Q: How does a nanobody grip a site where greasy side chains and exposed strand backbone lie among charged residues? Our target is a DUF6756 family protein from Pseudomonadota.

Target: MEDLDGDDFKAELSIALNNCGLSDQQPGNRAELLEKIKSTFFDGNLRAWWTNFKVKPTILRYEDDSGYLHLAELAPSSARNVWFVVDEGSEEKFIFDAPIEAISEIIKECRFFEYYVVPKDFSWVLAENDHGDLLFVTGKTGAVPR

Starting nanobody: QLQLVETGGGLVKPGGSLRLSCVVSGFTIGDNVMAWVRQAPGKELEWVSSIIAVFEKTYYEDSVKGRFTISTDNAKNTLYLQMSSLKPEDTAVYYCARNFQVTSPTGVDHWGQGTQVTVSS

Modelled complex:
Amino acid sequence: MEDLDGDDFKAELSIALNNCGLSDQQPGNRAELLEKIKSTFFDGNLRAWWTNFKVKPTILRYEDDSGYLHLAELAPSSARNVWFVVDEGSEEKFIFDAPIEAISEIIKECRFFEYYVVPKDFSWVLAENDHGDLLFVTGKTGAVPR
Amino acid sequence: QLQLVETGGGLVKPGGSLRLSCVVSGFTIGDNVMAWVRQAPGKELEWVSSIIAVFEKTYYEDSVKGRFTISTDNAKNTLYLQMSSLKPEDTAVYYCARNFQVTSPTGVDHWGQGTQVTVSS
């Protein structure tokens, strides 16, 4: 009753996803997807992936930590549905299939969490750290398109 | 050692055009948010335009939209600002900047010496 924990956050996130008309079920290949994202863009084995990009990220800041409202604007036009990775500080990351336009609404309804946005072709990653910075890397300089 | 060197300013009549250039060394402009900021005499620093080359996104302050164009030549590590339909209120020192804030001058961590643009009849 009195102790808020990961179950409370998971319920909060589920409600936010459902309010946006989205499934709160993670994909069956969750572990494979998370490993693919991690190995594509990050080094090491740290929980906070954003602390160790393979390639120096571009850092973007917006007034009042409002970067999360600009995700759809920043994304290339081909990135309609994305992998939305949620890291609330536990050892477990959640991943969802989401329209990029919905992510700002999901974030508004939850306590703070770090997150990553990755297109289905893994061509770039956009992250928000615990300082409200947006960090991004394009795979065009470090990855070969298929 | 980071250097940003602006050129291309000058005196121009209202309605005229100028192209500002900024040659950068010490970092890759394509990997950064690059901006033009300006300061008119006795005024605060004002953000003018930004480019995030890796996402091919450009941003403009409302008063310059449709008149100014920001661009890069990544092979030359050079940032440009093409200015047209210039007005007396565009008179300022223009600075090329690396900026962590997309639409505000408060995130500038490096800038050049500036180049004077004077729009006068």
């Amino acid at each position: 009753m009195e102790d808020l924990d990961g179950d409370d956050f998971k319920a909060e996130l589920s409600i936010a996803l459902n309010n946006c008309g989205l499934s709160d079920q993670q994909p069956g290949n969750r572990a494979e997807l998370l490993e693919k994202i991690k190995s594509t863009f990050f080094d090491g084995n740290l929980r906070a992936w954003w602390t160790n990009f393979k390639v120096k990220p571009t850092i973007l800041r917006y007034e009042d930590d409002s970067g999360y409202l600009h995700l759809a604007e920043l994304a290339p036009s081909s990135a309609r549905n994305v992998w939305f990775v949620v890291d609330e500080g536990s050892e477990e990351k959640f991943i969802f299939d989401a329209p990029i336009e919905a992510i700002s609404e999901i974030i508004k309804e939850c306590r703070f969490f770090e997150y990553y946005v990755v297109p289905k072709d893994f061509s770039w990653v956009l992250a928000e750290n615990d300082h409200g910075d947006l960090l991004f890397v394009t795979g065009k300089t470090g990855a070969v398109p298929r | 050692q980071l250097q940003l060197v602006e050129t291309g300013g000058g005196l121009v009549k209202p309605g005229g055009s100028l192209r500002l250039s900024c040659v950068v060394s010490g970092f890759t402009i394509g990997d950064n948010v690059m901006a033009w900021v300006r300061q008119a005499p006795g005024k605060e620093l004002e953000w003018v335009s930004s480019i995030i080359a890796v996402f091919e996104k450009t941003y403009y302050e409302d008063s310059v939209k449709g008149r100014f164009t920001i661009s890069t030549d990544n092979a030359k590590n050079t940032l440009y600002l093409q200015m047209s339909s210039l007005k007396p209120e565009d008179t300022a020192v223009y600075y090329c900047a690396r900026n962590f804030q997309v639409t505000s001058p408060t995130g500038v961590d490096h800038w050049g010496q500036g180049t004077q643009v004077t729009v006068s009849s």

A: It has to cover the nonpolar surface while giving partners to the polar groups it buries. Every structure and binding outcome here is computed from models of the complex, not measured. Numbering runs sequentially along each chain, without an antibody scheme.

Q: What does S104M do in the binder's CDR3?

A: The mutant scores below the starting design. Ser104 only grazes the target's Glu63, and with methionine the model cannot place the nanobody reliably, so the contacts offer no explanation.

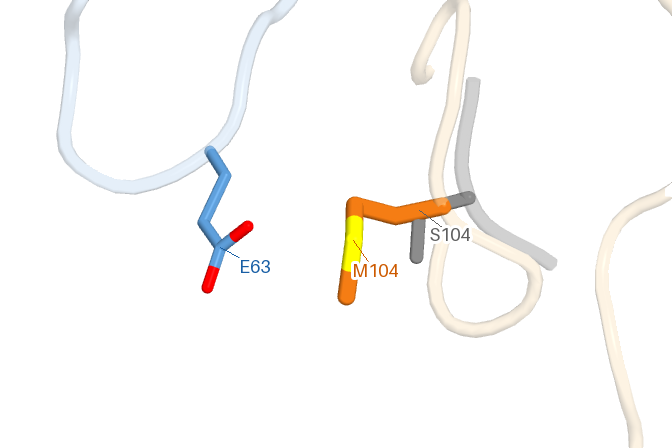
S104M beside target Glu63, with the old side chain gray, the new one orange and the target blue. Each close-up shows one of several predicted models, with close polar atoms joined by dashes; the discussion ignores those that don't recur across predictions.

Q: And Y59R, in CDR2?

A: It is predicted to bind worse. Tyr59 lies against the target's Glu73 and hydrogen-bonds to it. Arginine might seem a natural partner for glutamate, yet no dependable pose emerges, suggesting that opposite charge alone is not enough.

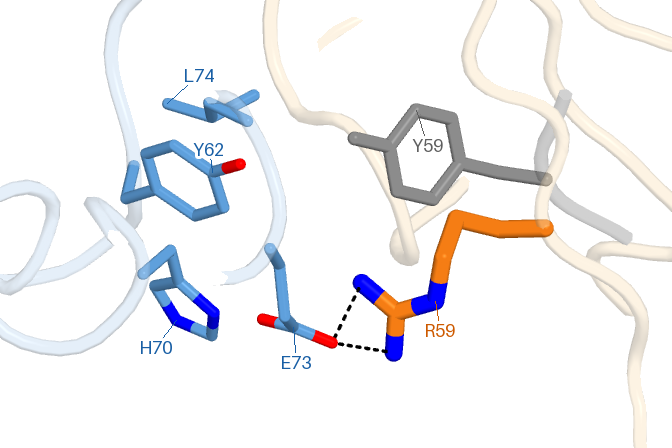
Y59R with target Tyr62, His70, Glu73 and Leu74.

Q: How about F100E, in CDR3?

A: This is a poorer predicted binder. Phe100 rests on the target's Ile59 and Arg61, and its backbone hydrogen-bonds to that of Arg61. The mutant's placement is uncertain, but a carboxylate probably cannot replace the ring's nonpolar packing.

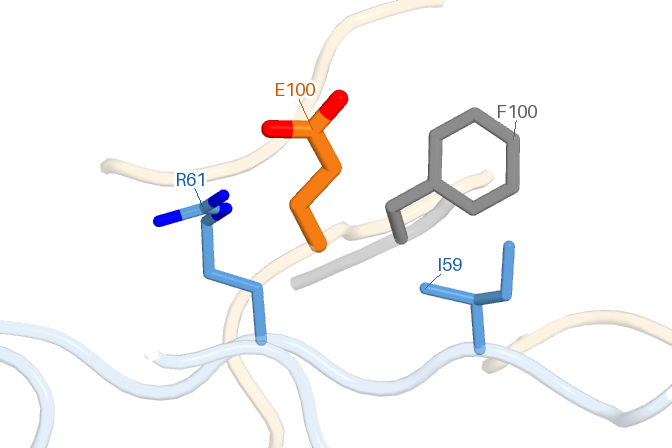
F100E with target Ile59 and Arg61.

Q: What happens with Y59H?

A: It scores about level with the start, which remains the incumbent. Histidine keeps the packing and hydrogen bond with target Glu73 and adds both with Tyr62. Elsewhere, the binder's Arg98 no longer sits near the like-charged target Lys56, while Phe100 loses its packing against Arg61. A hydrogen-bonding ring seems to suit position 59.

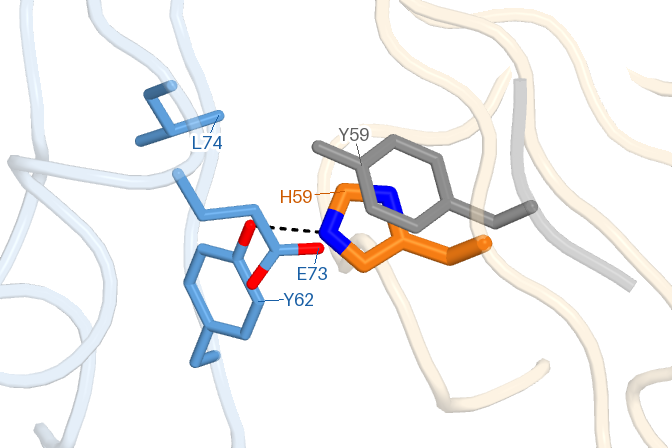
Y59H with target Tyr62, Glu73 and Leu74.

Q: And N32L/V102K, across CDR1 and CDR3?

A: By the model, this mutant is less likely to bind. Asn32 skims target Thr58, while Val102 contacts target Leu60 and Tyr62 and pairs backbones with Arg61. The mutant has no reliable pose. Lysine may be unwelcome against leucine, but the two mutations cannot be judged separately.

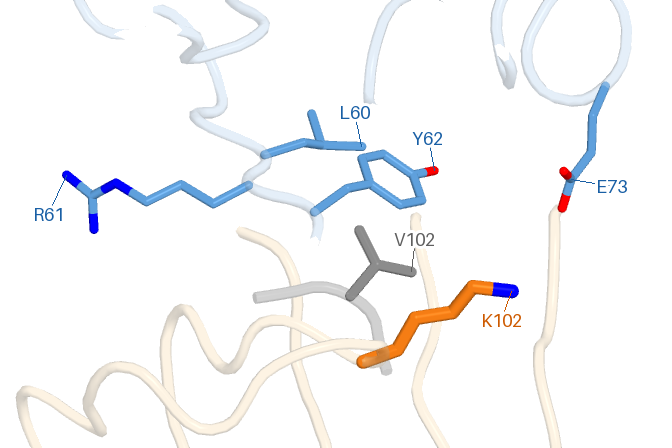
V102K laid onto the earlier design's pose, with target Leu60, Arg61, Tyr62 and Glu73.

Q: What does F100T give?

A: It scores below the incumbent. Threonine is presumably too short to cover target Ile59 and Arg61 as phenylalanine does, though the pose is too uncertain to show this.

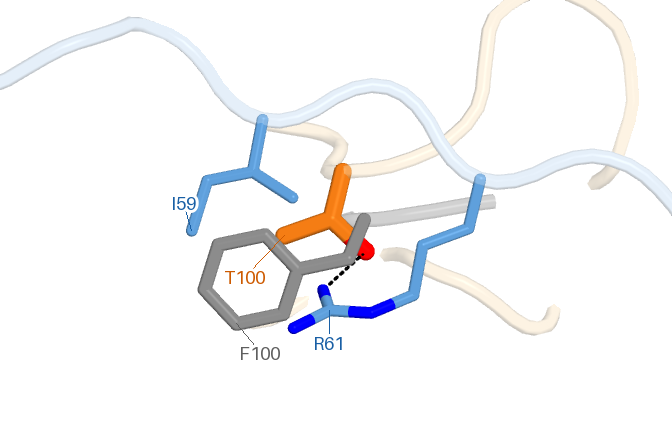
F100T with target Ile59 and Arg61.

Q: What about N99T, next door in CDR3?

A: It is predicted to bind far better and becomes the incumbent. Asn99 has no steady target contact, and threonine merely brushes target Ile59. In CDR2, Phe55 gains packing on target Ala75, and Lys57 a hydrogen bond to that residue's backbone. Meanwhile, the binder's Gln101 and Val102 lose packing on Arg61 and Tyr62, respectively. The branched threonine may act indirectly, shaping CDR3 and adjusting how the nanobody sits.

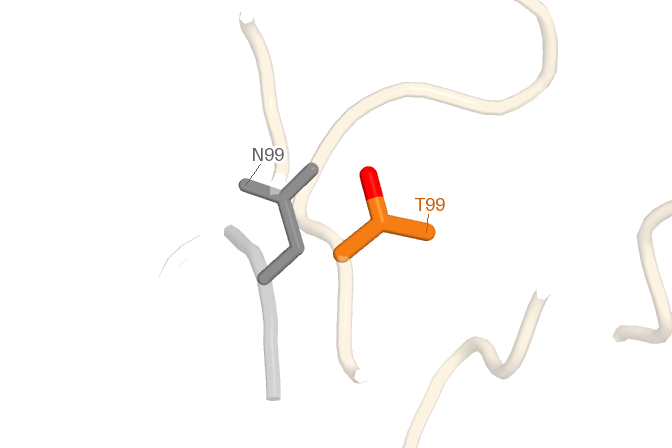
N99T, with no target residue close enough to draw.

Q: On that background, how does F100M fare?

A: It scores far below the incumbent. Methionine retains contact with target Ile59 and the backbone bond to Arg61, but stops packing against Arg61. A flat ring probably supports that arginine better than a flexible chain does.

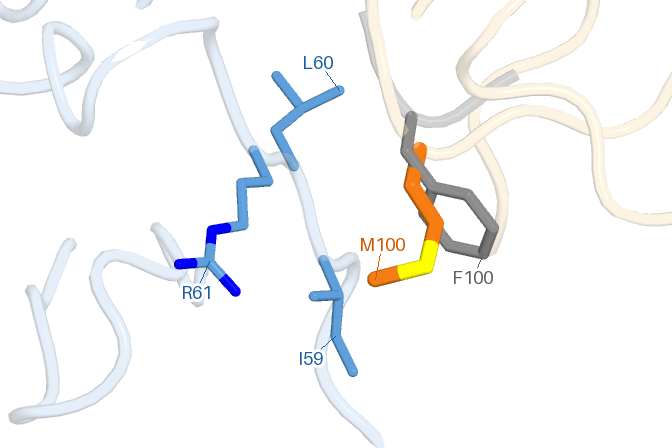
F100M with target Ile59, Leu60 and Arg61.

Q: And F55I/F100R?

A: The pair makes a poorer predicted binder. Phe55 nestles among target Leu74, Ala75, Pro76, Trp124, Phe136 and Thr138, whereas isoleucine reaches only Phe136. Arg100 keeps the backbone bond but trades target Ile59 for Leu60, and the binder's Val102 shifts from Leu60 to Leu74. Either the lost hydrophobic coverage or a positive charge beside target Arg61 could be responsible.

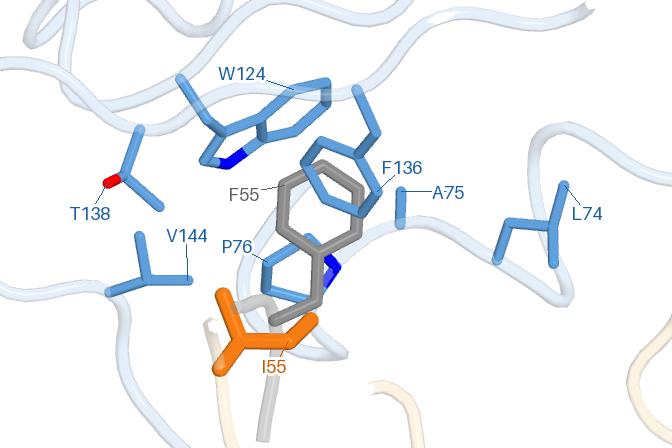
F55I with target residues including Leu74, Pro76, Trp124 and Phe136.

Q: What does D31N do in CDR1?

A: It scores above the incumbent and is carried forward alongside N99T. Asparagine preserves the backbone hydrogen bond to target Thr58 and adds a bond to the backbone of target Lys56, although the binder's Val54 loses contact with Thr138. An amide can donate a hydrogen bond where a carboxylate cannot, which may explain the gain.

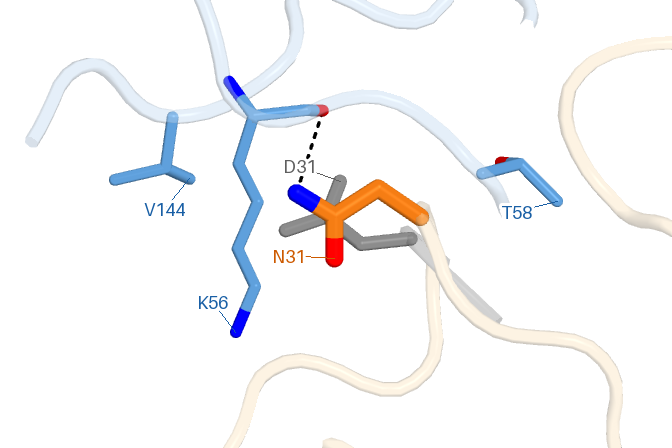
D31N with target Lys56, Thr58 and Val144.

Q: How does V54S/Y59M compare, with both mutations in CDR2?

A: The model finds it much less likely to bind. Val54 sits against target Thr58, Phe136 and Thr141, where serine makes only glancing contact. Met59 gives up tyrosine's hold on target Glu73 and hardly reaches Leu74, and Asn31 loses its bond to Lys56. Both mutations thin the interface, so neither can take the blame alone.

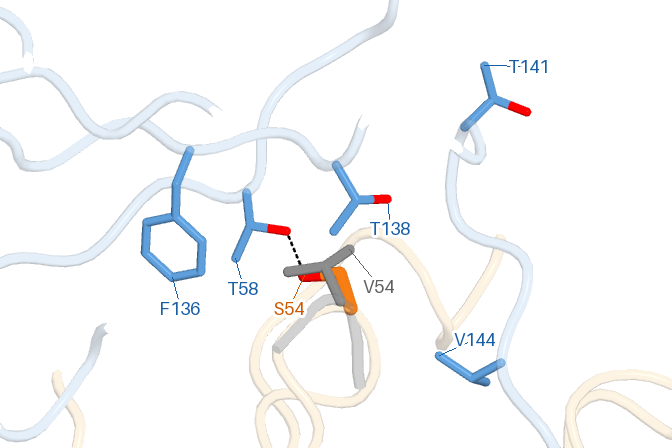
V54S with target residues including Thr58, Phe136, Thr138 and Thr141.

Q: What about F100L?

A: It is predicted to bind worse. Leucine keeps the packing on target Ile59 and Arg61 and the backbone bond, so the contacts do not explain the drop. The breadth of an aromatic face may matter.

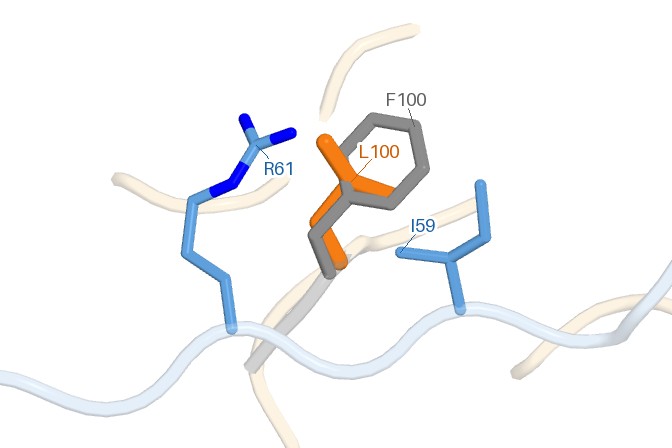
F100L with target Ile59 and Arg61.

Q: And T28S/A53Q, in CDR1 and CDR2?

A: This is a better predicted binder, and it becomes the incumbent. Neither position touches the target steadily, before or after. An effect on loop shape is possible, but the contacts give no reason and neither mutation is tested alone.

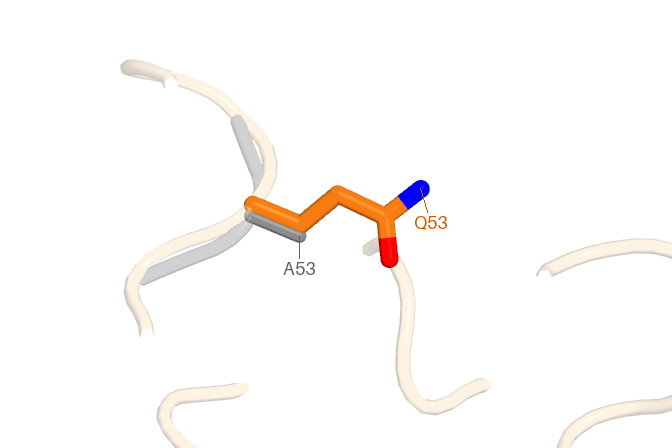
A53Q, with no target residue near enough to draw.

Q: What comes of Y59S?

A: It scores far below the incumbent. Tyrosine's packing and hydrogen bond with target Glu73 both disappear. Serine also carries a hydroxyl, but apparently on too short a side chain to reach.

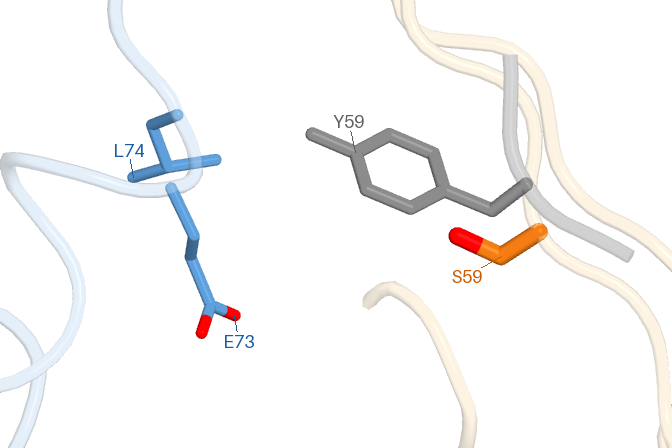
Y59S with target Glu73 and Leu74.

Q: And Y59V?

A: This mutant is predicted to bind much worse. Valine loses Glu73 and finds no other steady target partner, and a new contact between the binder's Val54 and target Thr138 does not compensate. Valine seems to lack both the reach and the polar group needed.

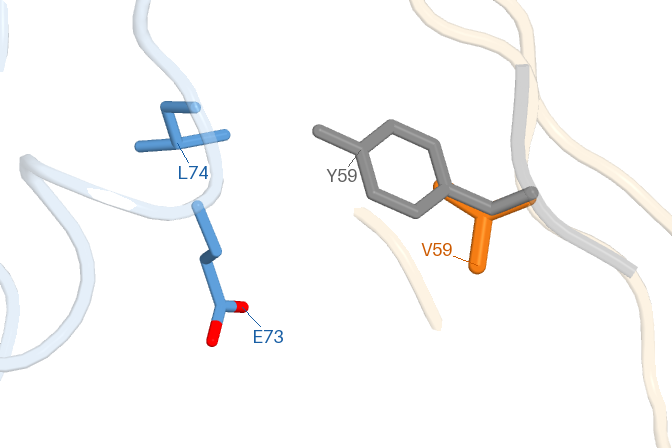
Y59V with target Glu73 and Leu74.

Q: Which design ranks highest overall?

A: The one carrying T28S/D31N/A53Q/N99T. It scores far above the start and has a confidently modelled interface, although the bond from Asn31 to target Lys56 is not a steady feature of it.

Its sequence: QLQLVETGGGLVKPGGSLRLSCVVSGFSIGNNVMAWVRQAPGKELEWVSSIIQVFEKTYYEDSVKGRFTISTDNAKNTLYLQMSSLKPEDTAVYYCARTFQVTSPTGVDHWGQGTQVTVSS

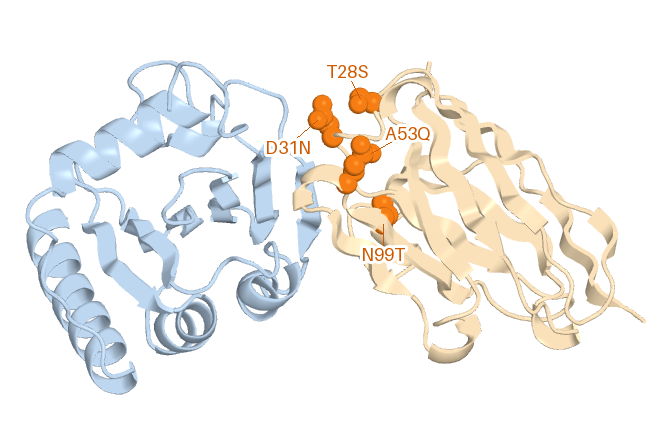
The whole final complex, target pale blue and binder pale orange, with the side chains of T28S/D31N/A53Q/N99T as orange spheres.

Q: So what does this target want from a binder?

A: The predictions favor phenylalanine at binder position 100, covering target Ile59 and Arg61 while pairing backbones with that strand. At 59 they favor a ring that hydrogen-bonds to target Glu73, either tyrosine or histidine. The binder's Val54 and Phe55 cover the hydrophobic patch around target Phe136, though each is changed only in a double mutant. Its Val33 and Val102 meet target Leu60, and its Lys57 bonds to the backbone of Glu73 and Ala75.

Around that core, the models prefer asparagine at 31, Ser28 with Gln53, and especially threonine at 99, even though these last three make little or no contact. They disfavor short side chains or arginine at 59, nonaromatic replacements at 100 and methionine at 104. Trading either ring at 59 or 100 for a seemingly complementary charge is predicted to weaken binding.